# Editing a nanobody against a bacterial histidine kinase

The starting design is a nanobody (VHH) that lies along a helical stretch of its target and reaches a strand with its CDR3 loop. The target is a bacterial histidine kinase, possibly just one domain of it.

Target sequence: MQDVAEISLEELLQSAVMDIYHPAQQANIDVRLQLNAHDVIRTGQPLLLSLLVRNLLDNAIRYSPQGSVVDVTLHARSFTVRDNALV

Starting nanobody: QVQLVEYGGGSVQAGGYLRLSCVASGSTSGLGNMGWYRQAPGKERELVASITKSGTTNYADSVKGRFTISRDNAKNTVYLQMNSLKPEDTAVYYCAAIVVRRIATFYWGQGTQVTVSS

Modelled complex:
């Protein structure tokens, strides 16, 4: 089955945000990406991690109120997806 | 400030091919993922393909096996090879790029028309 590989989280998050950019715009959700760390490499299965990230973003878009901001932030050892952080 | 300019659009018969290119210029330090979106008349803009700076690609299901995205990092250029074109591929194709500093900023090209006749 699928191999384990080195994964750039910076690149994976960029790809995920590109994937949902226009669906988010159609739902009137502003998706923002902040990279507080660079060259964050993780060993794992690229397809599974990509699907996990996409599911988090889809849920944030689906369940956030219209006009919300969804913040995706990359840290040195983690990333966060947060809606409505500006209250 | 980054500018994206698309080249290579045009009209072709079904089954044909086209190659699009997009050149990024300006303050391209931090240029990250690049990609292609398209918008057909009456439809919403959709991602067609994207490619990371390291070369990892992603494709919409509707174009897998027919389209190939590639890039030349030295020229800040992304390409889309479109083979086995179908009338449903008719759309305006937009180049997109992410410039990564602390905040990732999206930049868009003006679009280039691709028309596929049956």
């Amino acid at each position: 089955m699928q191999d384990v590989a080195e994964i750039s989280l910076e690149e994976l998050l960029q790809s995920a945000v590109m994937d949902i950019y226009h669906p988010a715009q159609q739902a009137n959700i502003d998706v923002r990406l902040q990279l507080n760390a660079h060259d964050v490499i993780r060993t794992g299965q690229p397809l599974l991690l990509s699907l996990l990230v996409r599911n988090l973003l889809d849920n944030a878009i689906r369940y956030s109120p219209q006009g919300s901001v969804v913040d995706v932030t990359l840290h040195a050892r983690s990333f966060t997806v947060r809606d409505n952080a500006l209250v | 400030q980054v500018q994206l300019v698309e080249y290579g659009g045009g009209s072709v018969q079904a089954g044909g091919y086209l190659r699009l290119s997009c050149v990024a210029s300006g303050s391209t330090s931090g240029l990250g993922n690049m990609g292609w979106y398209r918008q057909a008349p009456g439809k919403e803009r959709e991602l067609v393909a994207s490619i990371t700076k390291s070369g990892t690609t992603n494709y919409a299901d509707s174009v897998k096996g027919r389209f190939t995205i590639s890039r030349d990092n030295a020229k800040n250029t992304v390409y889309l090879q479109m083979n086995s074109l179908k009338p449903e591929d008719t759309a305006v194709y937009y180049c997109a790029a992410i410039v990564v500093r602390r905040i990732a900023t999206f930049y868009w090209g003006q679009g280039t028309q691709v028309t596929v006749s049956s």

Residues are numbered sequentially along each chain, not by an antibody scheme. All structures and binding effects here are computed estimates that experiments would have to confirm.

On the helical side, the nanobody's T52 and S54 hydrogen-bond to target E11, and its N33 to target Q14 and S15. Its I98 and F106 meet target M18, as do framework Y37 and CDR2 residue S50. On the strand side, its R102 and A104 form backbone hydrogen bonds with target L35 and L33.

Each step makes one or more edits to the parent sequence, the best design so far, and is judged against it.

## Step 1: I98V and F106L

In CDR3, I98 rests against target Q14 and M18, while F106 covers target V17, M18 and Y21. Would you expect I98V with F106L to help the nanobody engage the target?

No, the pair is predicted to hinder engagement. V98 keeps the same partners, but L106 reaches only Y21. Nanobody N33 trades its M18 contact for a hydrogen bond to the target's E11 backbone, and R102 loses its bond to target L35. Smaller side chains probably cover this hydrophobic patch less well, though neither edit is isolated.

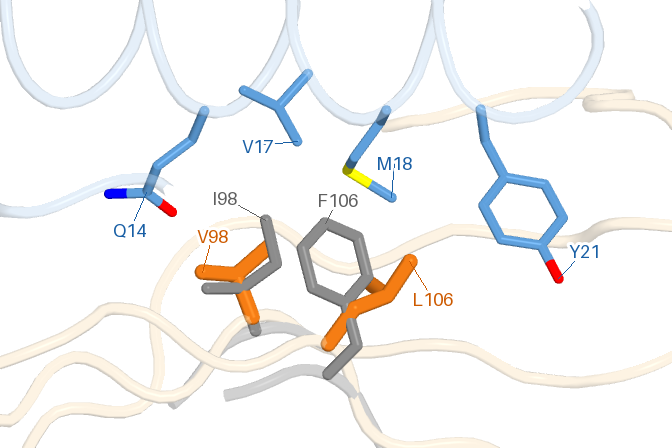
I98V and F106L near target Q14, V17, M18 and Y21, with old side chains gray, new ones orange and target residues blue. Throughout, dashed lines are the polar contacts of just the one model drawn; some don't hold up in repeat predictions, and the text doesn't count them.

## Step 2: A104L and F106I

CDR3 residue A104 touches target L33 and bonds to its backbone, and F106 spans target V17, M18 and Y21. Relative to the parent sequence, is the A104L/F106I variant a tighter or a looser binder?

Looser, by prediction. L104 keeps the L33 interactions and adds target V17, but I106 retains only Y21. Both losing variants so far lack the aromatic ring at 106, which suggests that it matters, although each carries another edit.

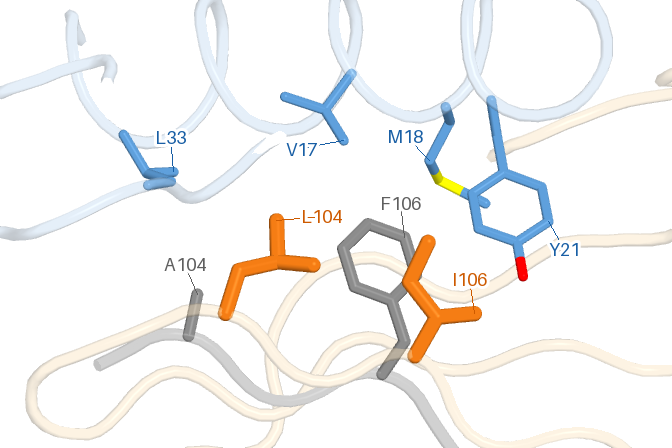
A104L and F106I beside target V17, M18, Y21 and L33.

## Step 3: S54L and R102Y

S54 in CDR2 hydrogen-bonds to target E11, and R102 in CDR3 pairs with the backbone of target L35. What verdict describes the binding consequence of S54L with R102Y?

Decline. The predicted drop is large, and the nanobody cannot be placed reliably. Leucine lacks the hydroxyl that serine offers E11, a plausible cause, but this step cannot separate the edits.

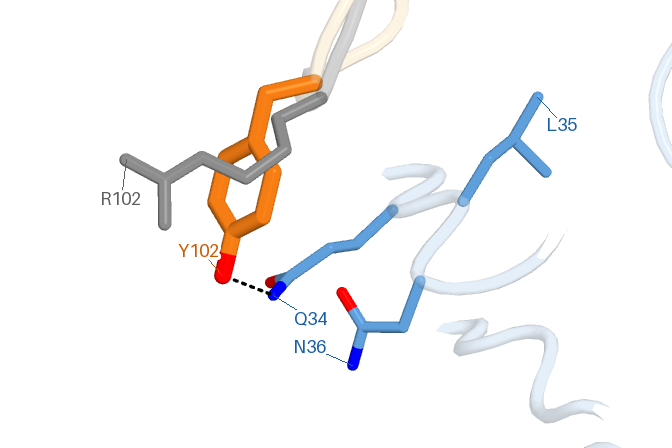
R102Y alongside target Q34, L35 and N36.

## Step 4: A104T

The nanobody's A104 sits against target L33, backbone bonded to backbone. Should A104T help engagement?

No, it is expected to hinder it severely, leaving no dependable binding arrangement. The larger leucine still docked in step 2, so size alone is an unlikely explanation. Threonine's hydroxyl, or its branching next to the backbone, may suit this nonpolar spot poorly.

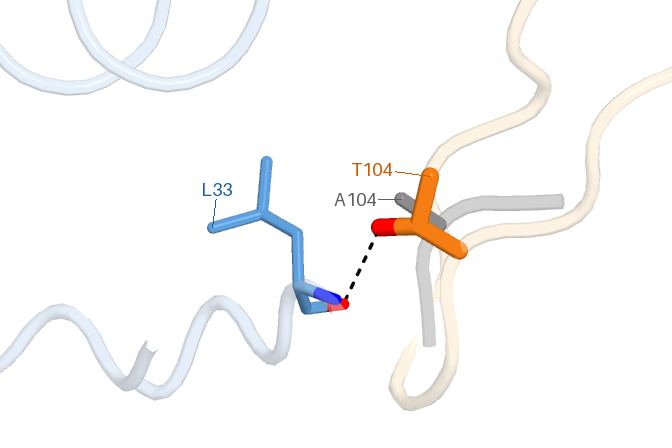
A104T next to target L33.

## Step 5: N33S

N33 in CDR1 hydrogen-bonds to target Q14 and S15 and leans on Q14 and M18. Is the N33S variant tighter or looser than the parent sequence?

Much looser in the prediction, with its position on the target uncertain. Serine is also polar, but it is probably too short to bridge these helix residues as asparagine's amide does.

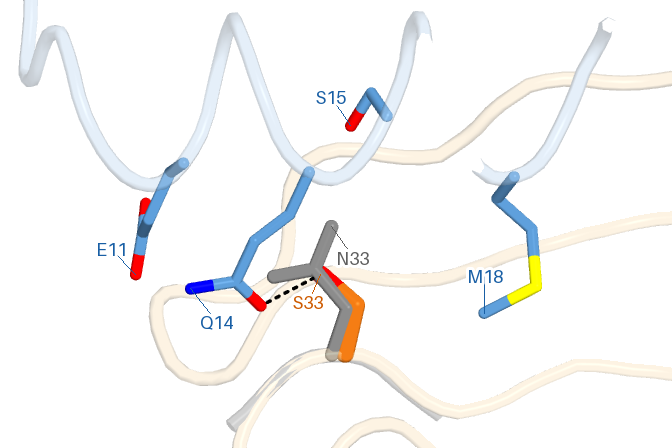
N33S among target E11, Q14, S15 and M18.

## Step 6: G32N and V100E

G32 in CDR1 only grazes target Q14, while V100 in CDR3 rests on target L35. What do G32N and V100E together do to binding?

Decline. The computed loss is large, and no trustworthy complex emerges. Glutamate puts a charge beside a leucine and near the target's acidic E10, while asparagine adds bulk where there was no side chain. Either could be responsible.

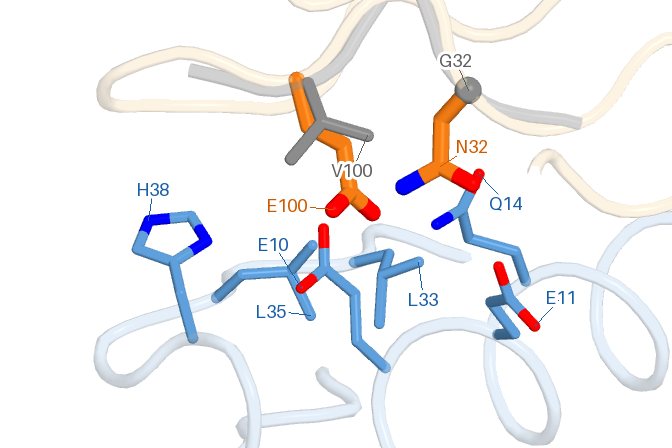
V100E and G32N, laid onto the earlier design's pose, with target E10, E11, Q14, L33, L35 and H38.

## Step 7: G32A

The nanobody's G32 makes only faint contact with target Q14. Would you expect G32A to help?

No, it should badly hinder binding, as the modelled nanobody no longer finds a clear place on the target. The faint contact does not explain this. There may be no room for a methyl group, or CDR1 may need a backbone shape that glycine allows.

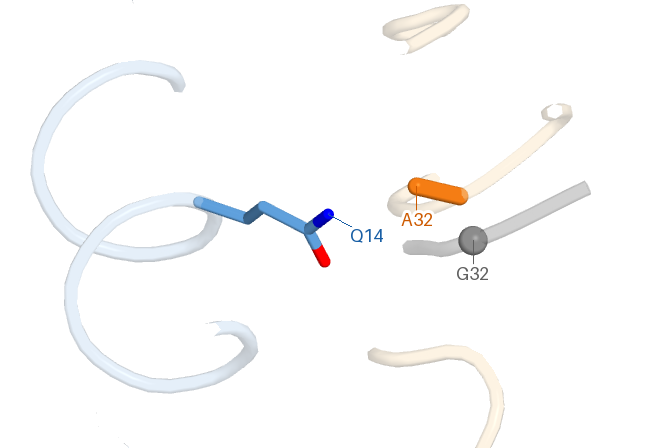
G32A near target Q14.

## Step 8: V100L and I103M

In CDR3, V100 contacts target L35, and I103 just brushes target L33 and Q34. Does V100L with I103M give a tighter or a looser binder?

Tighter, the prediction says, and both edits enter the parent sequence. L100 keeps L35 and extends to target E10 and Q14, while M103 lies against target R32 and Q34. Longer side chains seem to fill the space between helix and strand and cover more of the strand, but the credit cannot be divided.

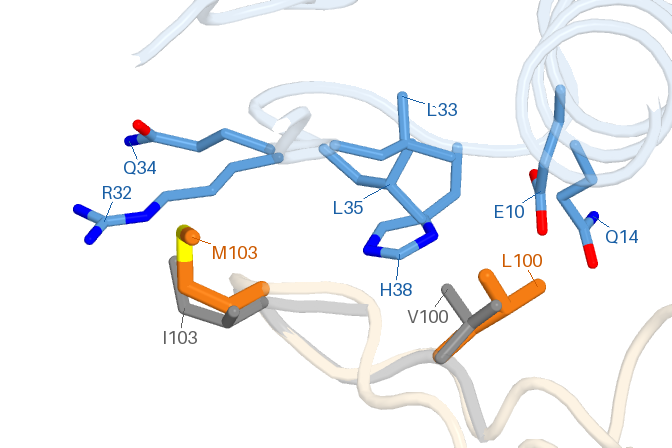
V100L and I103M with target E10, Q14, R32, L33, Q34, L35 and H38.

## Step 9: G32L

The parent sequence still has G32, skimming target Q14. Which word sums up the effect of G32L?

Decline. The predicted loss is again large, with no credible docking. Small, polar and bulky replacements have all fared badly, pointing to a need for glycine itself.

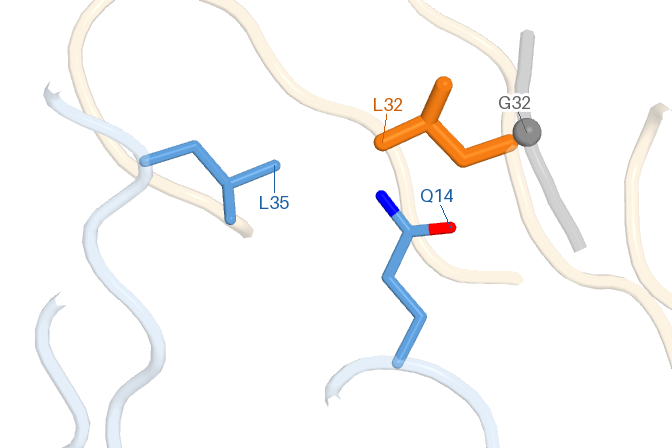
G32L close to target Q14 and L35.

## Step 10: M103Y

The nanobody's M103 lies across target R32 and Q34. Would M103Y help it engage the target?

No, predicted engagement seems unaffected, and M103 stays. Y103 keeps Q34 but loses R32. This position apparently accepts either a flexible chain or a ring, and the R32 contact may contribute little.

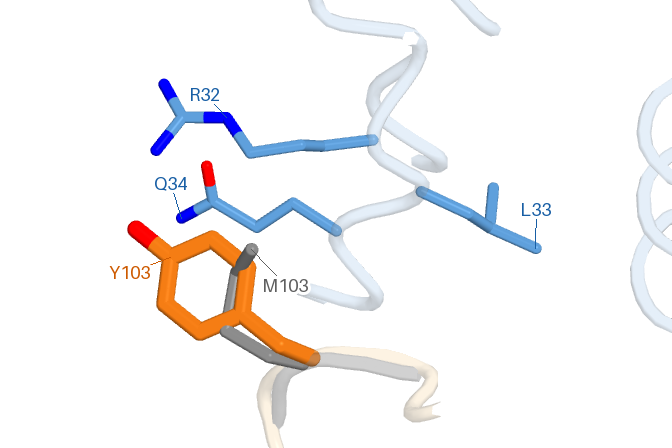
M103Y by target R32, L33 and Q34.

## Step 11: R102D

The nanobody's R102 hydrogen-bonds to target L35 through the backbone. Is the R102D variant tighter or looser?

Neither: computed affinity roughly matches the parent sequence, which keeps R102. D102 makes the same bond. Reversing the charge probably matters little because the main chain does the work here.

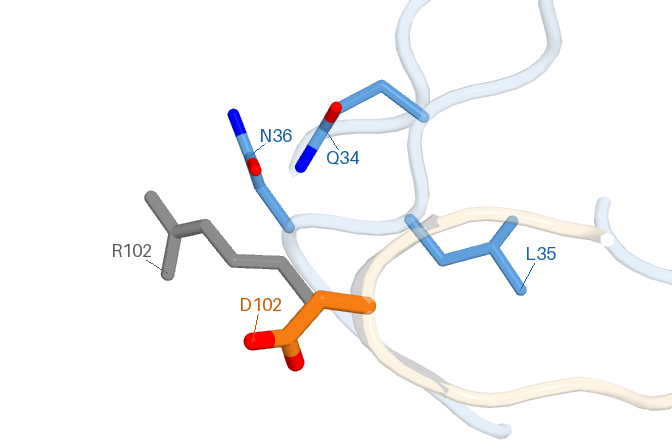
R102D alongside target Q34, L35 and N36.

## Step 12: I98L

I98 in CDR3 sits against target Q14 and M18. What is the consequence of I98L?

Improvement. Predicted binding strengthens, and L98 is carried forward. Its partners are unchanged, so they do not explain the gain. Leucine has the same volume as isoleucine but branches farther out, which may fit the helix surface more closely.

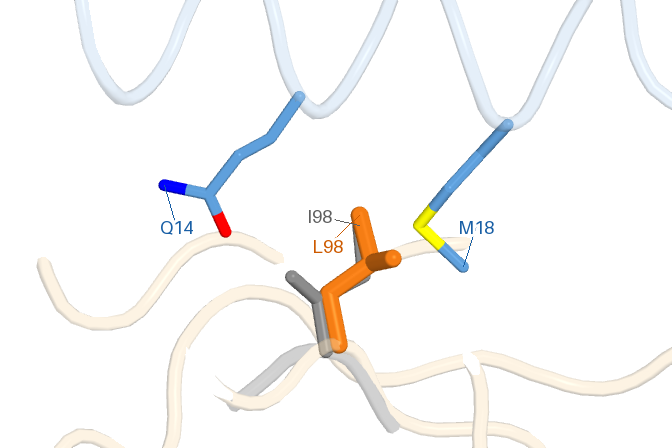
I98L against target Q14 and M18.

## Step 13: L98A

The nanobody's L98 now contacts target Q14 and M18. Would you expect L98A to help?

No, it is predicted to hinder binding greatly. A98 reaches only Q14. Nanobody N33 and S50 also lose M18, and R45 loses a hydrogen bond to target H22. New hydrogen bonds, from nanobody Y37 to target D19 and from N33 to the target's E11 backbone, do not compensate. A large nonpolar side chain at 98 seems to organize the packing around M18.

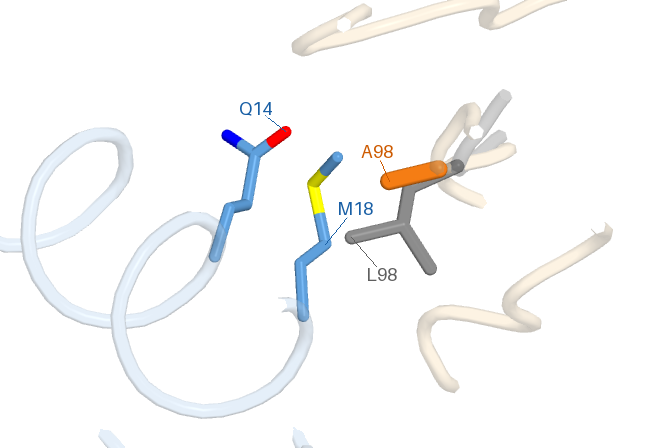
L98A facing target Q14 and M18.

## Step 14: G35T and S54T

G35 in CDR1 lightly touches target M18, and S54 in CDR2 hydrogen-bonds to target E11. Is the G35T/S54T variant tighter or looser?

Far looser by prediction, and its placement is unreliable. T35 might crowd M18, or T54, despite keeping a hydroxyl, might fit poorly against E11. The two effects cannot be told apart.

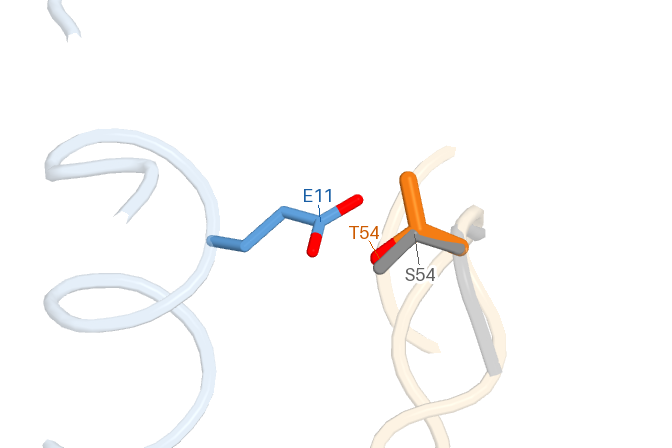
S54T near target E11, with the variant laid onto the earlier design's pose.

## Step 15: T52S

T52 in CDR2 both touches and hydrogen-bonds to target E11. How would you describe the effect of T52S?

None. Predicted binding is about the same, so T52 remains. S52 keeps both interactions, although nanobody N33 loses its hydrogen bond to target S15. The hydroxyl appears to matter more than threonine's methyl group.

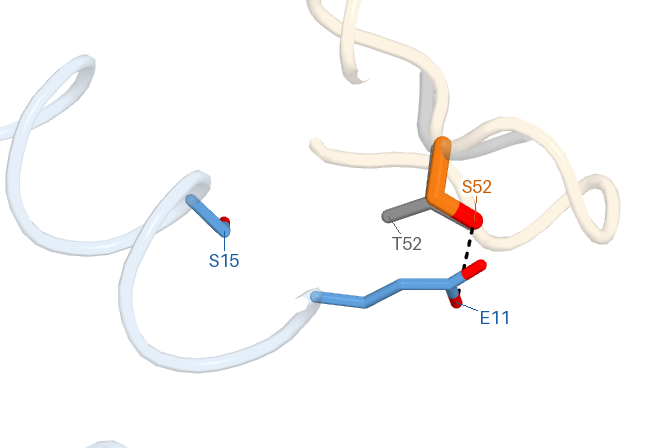
T52S with target E11 and S15.

## Step 16: S54L

The nanobody's S54 bonds to target E11 through both backbone and side chain. Should S54L on its own help engagement?

No, it is expected to hinder it sharply, and no convincing complex forms. This edit alone could therefore account for step 3, although the parent sequence has since changed. E11 probably needs a compact hydrogen-bond donor here.

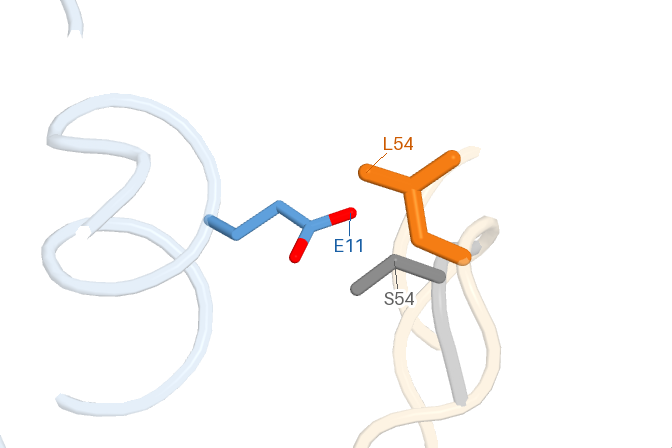
S54L next to target E11.

## Step 17: G30R

G30 in CDR1 has no consistent contact with the target. Does G30R make a tighter or a looser binder?

Tighter, as modelled, and the edit is kept. R30 only brushes H38 in a target loop, too little to explain the gain. Arginine might steady CDR1 or be drawn toward the acidic target surface, but both ideas are conjecture.

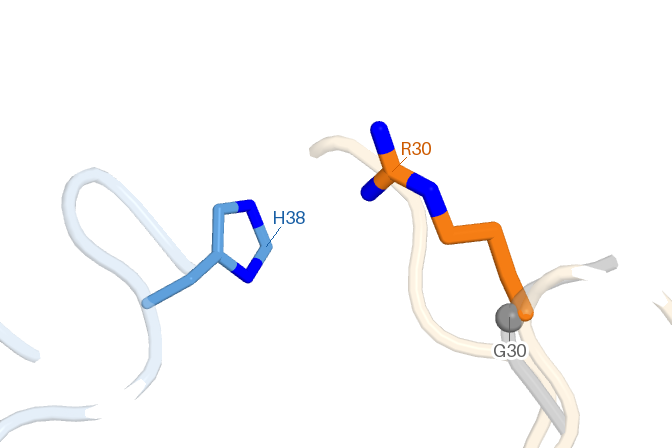
G30R near target H38.

## The resulting design

The best design overall carries G30R, I98L, V100L and I103M. It is predicted to bind far better than the starting nanobody, and its interface is modelled with confidence.

Final sequence: QVQLVEYGGGSVQAGGYLRLSCVASGSTSRLGNMGWYRQAPGKERELVASITKSGTTNYADSVKGRFTISRDNAKNTVYLQMNSLKPEDTAVYYCAALVLRRMATFYWGQGTQVTVSS

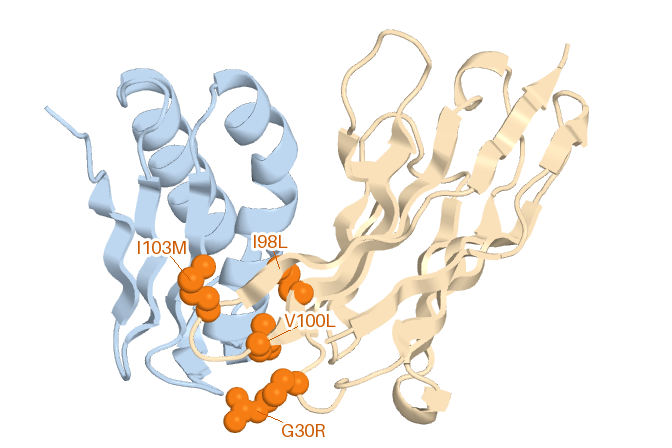
The whole final complex, with the target pale blue, the nanobody pale orange and side chains that differ from the start as orange spheres.

## What this target wants from a binder

The predictions favor substantial nonpolar cover for the helical patch around target Q14, V17, M18 and Y21. In the nanobody, that means leucine at 98 and probably phenylalanine at 106. Leucine at 100, bridging to target L35, is favored as a pair with methionine at 103.

For target E11, Q14 and S15, they favor well-fitted hydrogen bonding: asparagine at nanobody position 33, threonine or serine at 52, and serine at 54. The target's L33 and L35 take backbone bonds from positions 104 and 102. Alanine suits 104, whereas 102 accepts either charge and 103 also accepts tyrosine. Arginine is favored at 30, for unclear reasons.

The predictions argue against replacing the nanobody's G32, shortening N33 or L98, and placing leucine at 54 or threonine at 104. Replacing F106 or G35, or putting a charge at 100, is also suspect, though each appears only alongside another edit.